# Substitutions in a nanobody against a DUF7508 domain

The target is a DUF7508 domain-containing protein from Actinomycetota, and the sequence used may be just one domain of it. The site combines a helical stretch, running from W80 to H91, with the loops that follow it.

Target sequence: MGIRLDKPWERLDSDSVSSLQAQLGVYQVADGDGNVLSVGYAGARHPFGIRSALEHEIRLHGKKATLFRYEFTSNYRSRWDELLMLHLHDHGQLPDHQRDEEGRVGRLSPN

Starting nanobody (VHH): DVQLVESGGGVVQPGGSLRLSCVASGYTSSIVYTGWYRQAPGKEREKVAHILRDGTTGYADSAKGRFTISRDESKNTVYLQMNSLRPEDTAAYYCRALDWSKLRYYWGQGTLVTVSS

Predicted structure:
Amino acid sequence: MGIRLDKPWERLDSDSVSSLQAQLGVYQVADGDGNVLSVGYAGARHPFGIRSALEHEIRLHGKKATLFRYEFTSNYRSRWDELLMLHLHDHGQLPDHQRDEEGRVGRLSPN
Amino acid sequence: DVQLVESGGGVVQPGGSLRLSCVASGYTSSIVYTGWYRQAPGKEREKVAHILRDGTTGYADSAKGRFTISRDESKNTVYLQMNSLRPEDTAAYYCRALDWSKLRYYWGQGTLVTVSS
């Protein structure tokens, strides 16, 4: 069992995100109650690392996503896998808004 | 892709038991999660139980103590043993698997359980 990302939540808004260092890593986005909506990473495709990824998250979730937290790491893919697997263990499902590069996961209906 | 087929549903009296089966076929080597869900008429689908690749299980409060999820890896089959059935357990039961390589859920077609006098 891996190490959870237990840092304090920060407000997900343009001011907070624009002040971040442009580095690689992983992040969690949550609603106002602290329920994780997605776990993401910033890698080679993100021109400004975590900052770019979180700017996209603001546009993607609208007002539901209000909190974030992050960890800078060059091992972002393995750390991302670890955080997602920990979420699956802790909650018995992936985060409600979890996405891969192809689209959102976690639809409840088979149709 | 992964295909899931449920079976074992039927009509039973209150207090009875049923064992549901979910057989997985196709590219199953990356499945890390299998869950049982149910949907009663007019209600939203809800999780009943799940089992992870490492054998860790979890249950909804409504199922705890009465239902048991288990897996037979040699048959690519996940079971839901349902005991002490009640009329409120009447629902279509579905299995769902998570393929980690594609980060994608797959659903079965469902099997109907009716608990009635």

Residues are numbered sequentially along each chain, not by an antibody scheme. All structures and changes in binding described here are computed predictions, not measurements.

At the start, the binder's V32, Y33 and L52 rest on the target's helix around M85, L88 and H89. From CDR3, L98, W100, L103 and Y105 cover neighboring surface, including the target's W80, L84 and L94. Each variant is made from the running best and compared with it.

## K102→P

Replacing CDR3 K102 with proline gives a variant that outperforms the starting design in silico. The lysine only grazes the target's D100, and the proline only grazes its E101, while the binder's L103 loses contact with target L84. These contacts do not explain the gain, though proline may stiffen the loop in a useful shape. The substitution is carried forward.

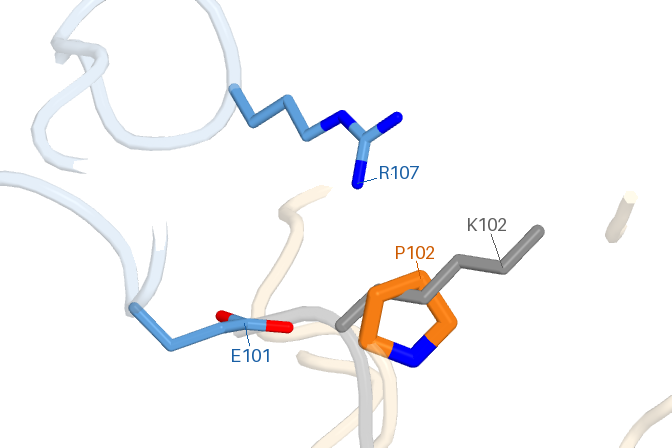
K102→P near target E101 and R107, with the old side chain gray, the new one orange and target residues blue. Throughout, dashed lines are the polar contacts of just the one model drawn; only those that persist from model to model count as bonds in the text.

## Y33→M

Y33→M, in CDR1, outperforms the running best in silico and is kept. Tyrosine lies against the target's L88 and G92 and hydrogen-bonds to the G92 backbone, whereas methionine retains only L88. The pose shifts: the binder's V32 reaches target L88, and framework Y37 bonds to target Q93 and meets L108. The binder's K47 and L103 lose target G92 and D100, respectively. A slimmer, flexible side chain may let the nanobody settle into a better position.

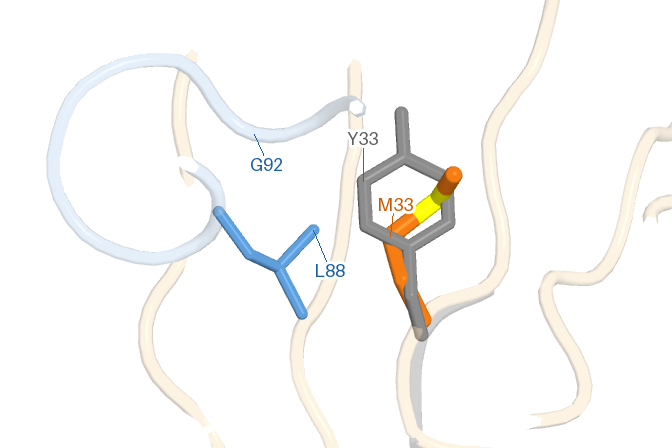
Y33→M beside target L88 and G92.

## D54→N

With D54→N in CDR2, the variant performs about level with the running best in silico. The aspartate by now only brushes the target's H89, and asparagine has no steady contact, so the charge seems to matter little. The running best is unchanged.

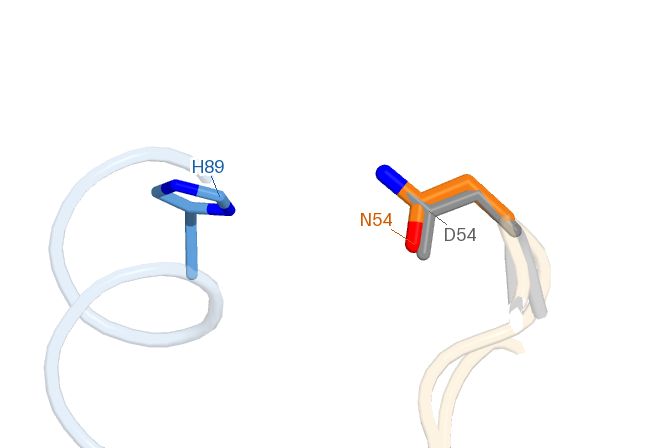
D54→N near target H89.

## L52→Q

The CDR2 substitution L52→Q underperforms by a wide margin in silico. Leucine sits against the target's L88 and H89. Glutamine trades this packing for a hydrogen bond to the L88 backbone, apparently a poor exchange on a nonpolar patch.

The pose also shifts, breaking a polar network present in the running best: hydrogen bonds from the binder's Y37 and R96 to target Q93, and from its K47 to the target's H91 backbone. Leucine stays.

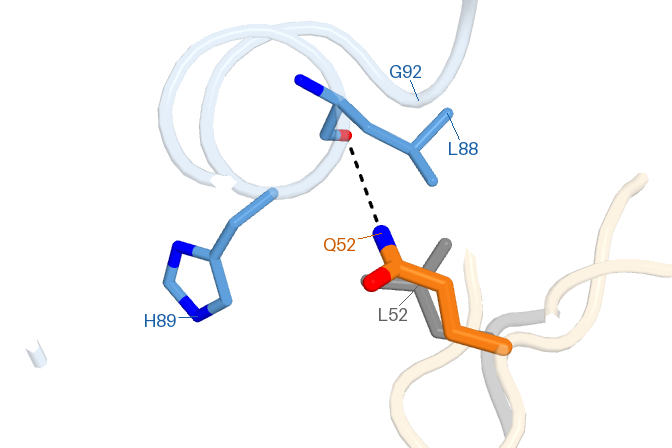
L52→Q with target L88, H89 and G92.

## R53→K and D54→N

Together, R53→K and D54→N outperform the running best in silico, and both are carried forward. CDR2 position 53 has no steady target contact as arginine or lysine, and position 54 again loses its faint touch on target H89. Since D54→N alone is neutral, the gain appears to come from R53→K, by itself or in combination. The contacts offer no reason for it.

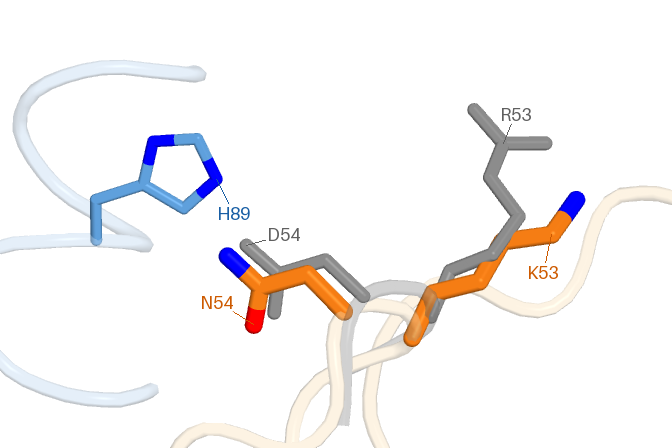
R53→K and D54→N near target H89.

## P102→D

Aspartate in place of P102 underperforms heavily in silico. In the running best, this proline rests against the target's R107, while aspartate barely reaches target D100. The pose moves and the polar network is lost. A more flexible loop, or a negative charge near the target's acidic D100 and E101, could be responsible.

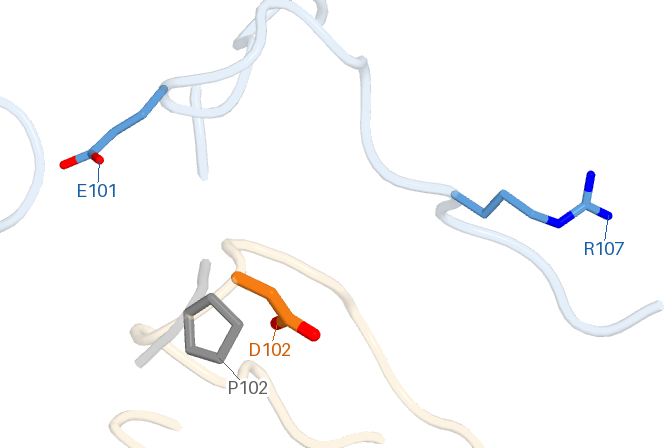
P102→D near target E101 and R107.

## W100→M

The variant carrying W100→M in CDR3 underperforms in silico. Tryptophan hydrogen-bonds to the target's D81 and covers D81, L84, M85 and L94. Methionine keeps only the packing on D81 and L84. The binder's V32 slides from target L88 to M85, Y37 releases Q93, and K47 switches from the target's H91 backbone to G92. Binder L103 gains target L84, but this does not appear to replace the broad indole ring.

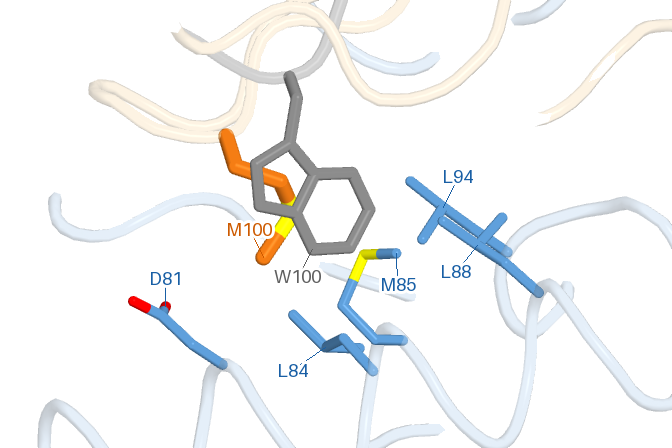
W100→M among target D81, L84, M85, L88 and L94.

## P102→T and L103→G

Combining P102→T with L103→G produces a variant that underperforms severely in silico. In the running best, the proline meets target R107 and the leucine meets target W80 and L108. The variant cannot be placed with confidence, so its contacts are unknown. Losing both a rigid residue and a hydrophobic side chain may loosen CDR3, but their effects cannot be separated.

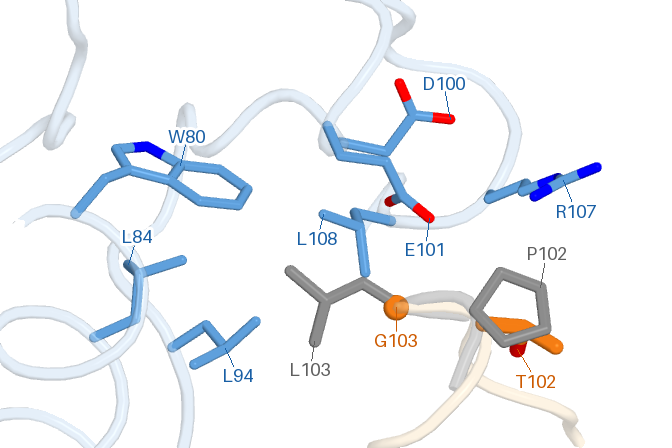
P102→T and L103→G laid onto the earlier design's pose, near target W80, R107 and L108.

## V32→P

In CDR1, V32→P underperforms the running best by a large margin in silico. Valine touches the target's L88, whereas proline finds no steady contact. The nanobody shifts and loses the polar network. Proline's backbone constraint may distort this loop as well as removing a nonpolar contact.

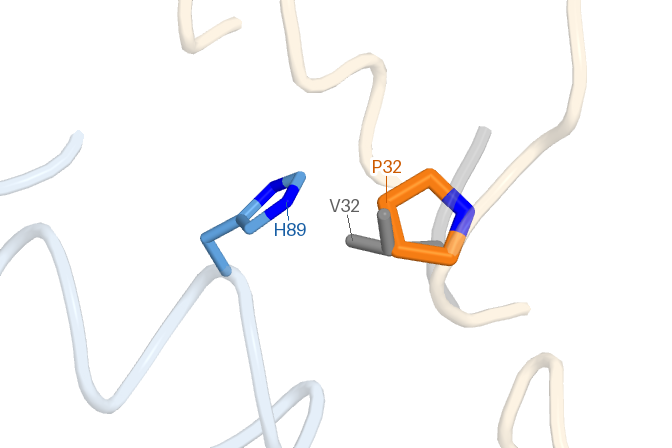
V32→P near target H89, with the old binder laid onto the new pose.

## R96→H

Changing R96 to histidine at the base of CDR3 yields a variant that underperforms in silico. Arginine hydrogen-bonds to the target's Q93, while histidine makes no lasting contact. The shorter side chain probably cannot span the gap.

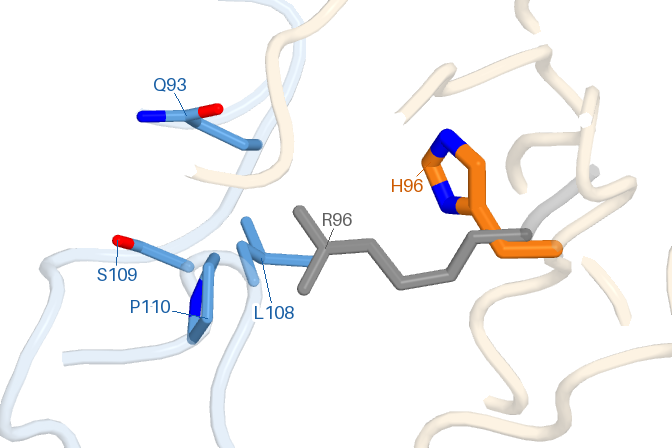
R96→H with target Q93, L108, S109 and P110.

## M33→Y and P102→K

The pair M33→Y and P102→K, which restores the starting residues at both positions, greatly underperforms in silico. Tyrosine adds target G92 to the L88 contact, and lysine gives up target R107 for a glancing touch on D100. Binder L103 regains target D100, but Y37 loses target Q93 and W100 loses target L94. The result agrees with the earlier single substitutions, without showing how much each reversal costs.

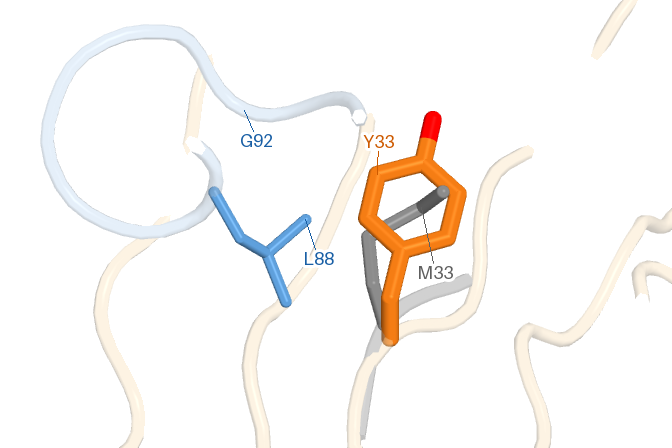
M33→Y beside target L88 and G92.

## M33→Y and G58→N

When M33→Y accompanies G58→N in CDR2, the variant falls far short, underperforming the running best in silico. Tyrosine again contacts target L88 and G92, and the polar network disappears. Position 58 has no steady target contact with either residue. The tyrosine is a plausible cause given its earlier behavior, but an effect of G58→N on the loop cannot be excluded.

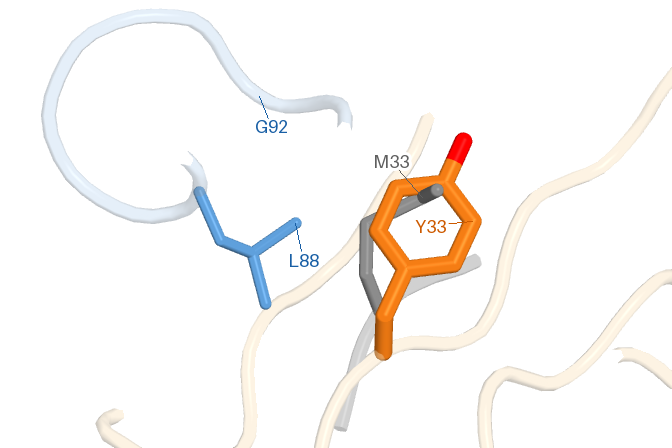
M33→Y, in the variant that also carries G58→N, with target L88 and G92.

## R96→K and R104→N

R96→K with R104→N, both in CDR3, underperforms sharply in silico. In the running best, the binder's R96 bonds to target Q93, and its R104 lies against target R107 despite their shared positive charge. No reliable pose emerges for the variant, and the loss cannot be assigned to either substitution.

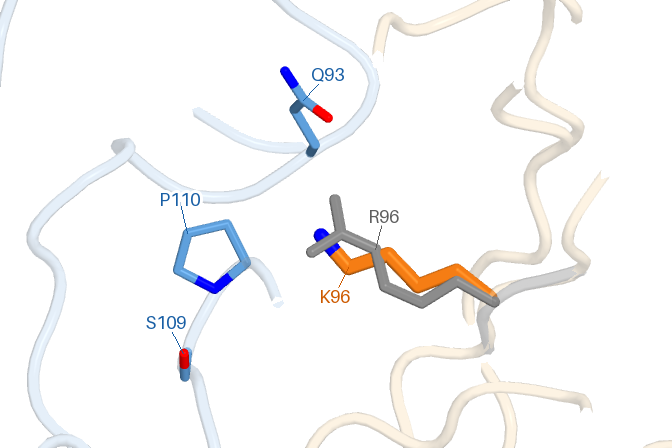
R96→K laid onto the earlier design's pose, near target Q93, S109 and P110.

## R104→S

On its own, R104→S drastically underperforms in silico. Serine removes the like-charge pairing with target R107, but also the long side chain that packs there, and the predicted pose becomes uncertain. Arginines can stack against each other, so that packing may outweigh the repulsion. Losing R104 could also account for the previous result, leaving the effect of R96→K unresolved.

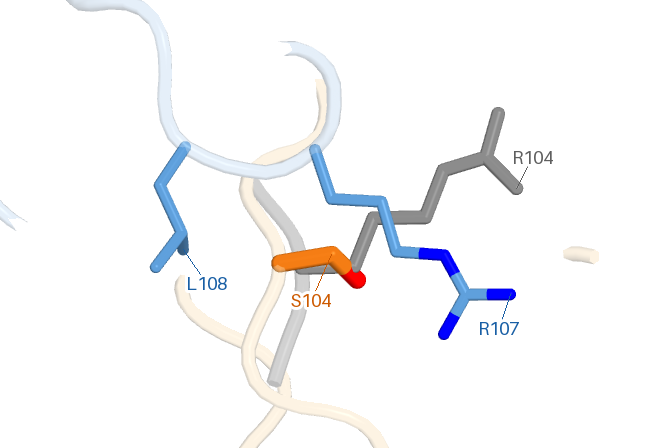
R104→S laid onto the earlier design's pose, beside target R107 and L108.

## Y105→F

Removing a CDR3 hydroxyl with Y105→F leaves the variant underperforming in silico. Tyrosine packs against the target's L94 and L108, hydrogen-bonds to the L94 backbone, and pairs its own backbone with that of target R107. Phenylalanine keeps the packing but loses the bonding. The polar network goes too, with binder K47 moving to target G92. The hydroxyl seems to help hold the interface in register.

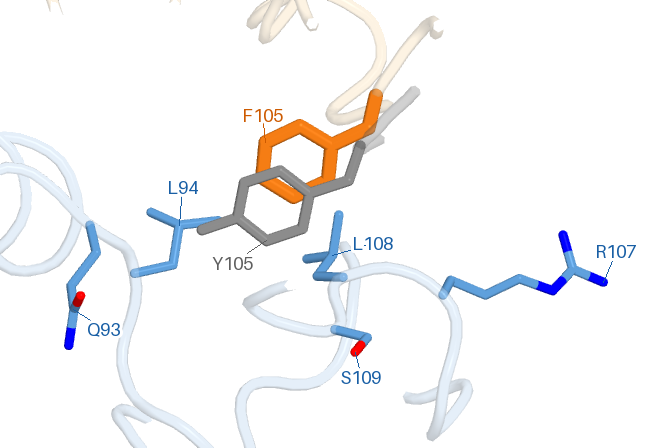
Y105→F with target Q93, L94, R107 and L108.

## Y105→K

Lysine at the same position, Y105→K, underperforms by a wide margin in silico. Only the backbone pairing with target R107 survives, and the contacts with target L94 and L108 vanish. The pose shifts, and the binder's Y37 and R96 release target Q93. The milder loss with phenylalanine suggests that the ring matters in addition to the hydroxyl.

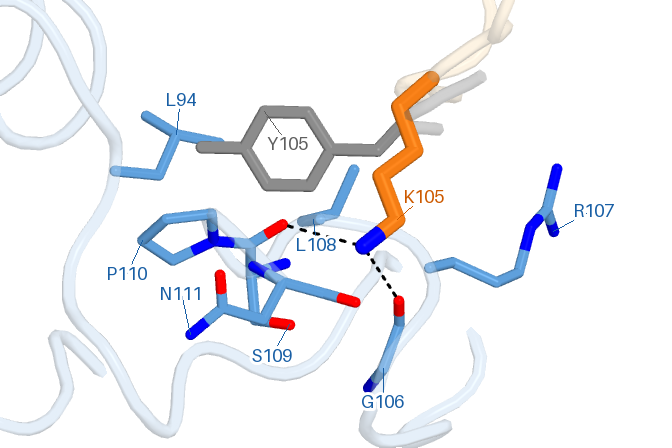
Y105→K with target L94, R107 and L108.

## W100→Y

The W100→Y variant strongly underperforms the running best in silico. Tyrosine preserves the hydrogen bond to target D81 and the packing on D81, L84 and M85, but misses L94. Binder V32, Y37 and K47 change contacts as they do with W100→M, and M33 now touches target G92. Both replacements lose target L94, suggesting that tryptophan's reach matters. The contacts do not explain why tyrosine fares worse than methionine.

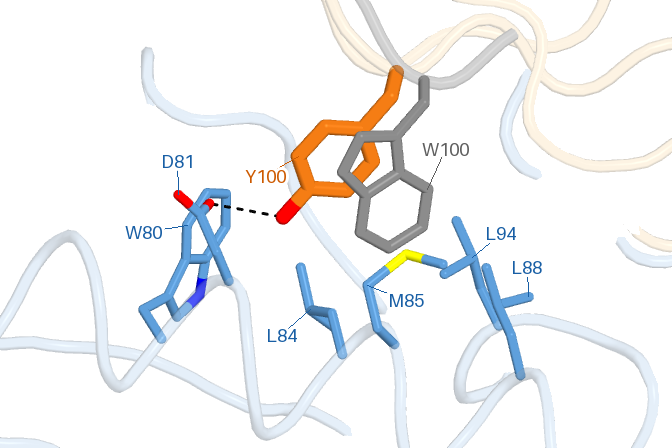
W100→Y among target D81, L84, M85, L88 and L94.

## The resulting design

The overall best carries Y33→M, R53→K, D54→N and K102→P. It far outperforms the starting nanobody in silico, and its interface is predicted with confidence.

Final sequence: DVQLVESGGGVVQPGGSLRLSCVASGYTSSIVMTGWYRQAPGKEREKVAHILKNGTTGYADSAKGRFTISRDESKNTVYLQMNSLRPEDTAAYYCRALDWSPLRYYWGQGTLVTVSS

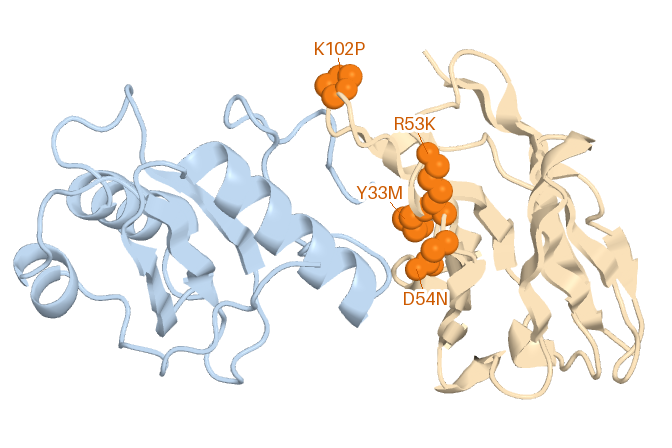
The final complex, with the target pale blue, the binder pale orange and side chains that differ from the start as orange spheres.

## What this target wants from a binder

The predictions favor nonpolar side chains around the target's L88, supplied by the binder's V32, M33, L52 and L98. In CDR3, they favor tryptophan at 100 to span from target D81 to L94, and tyrosine at 105 to combine ring packing with a backbone-directed hydrogen bond. Proline at 102 and arginine at 104 suit the surface at target R107. Binder L103 covers target W80 and L108, though it is never changed alone.

The favored pose also has long polar side chains, the binder's Y37, R96 and K47, bonding to the target's Q93 and H91 backbone. Weaker-ranked variants often lose part or all of this network. K53 with N54 is favored for reasons the contacts do not reveal.

The predictions argue against proline at binder position 32, tyrosine at 33, glutamine at 52, and aspartate or lysine at 102. They also disfavor the smaller side chains tried at 96, 100 and 104, and the loss of either the hydroxyl or the ring at 105.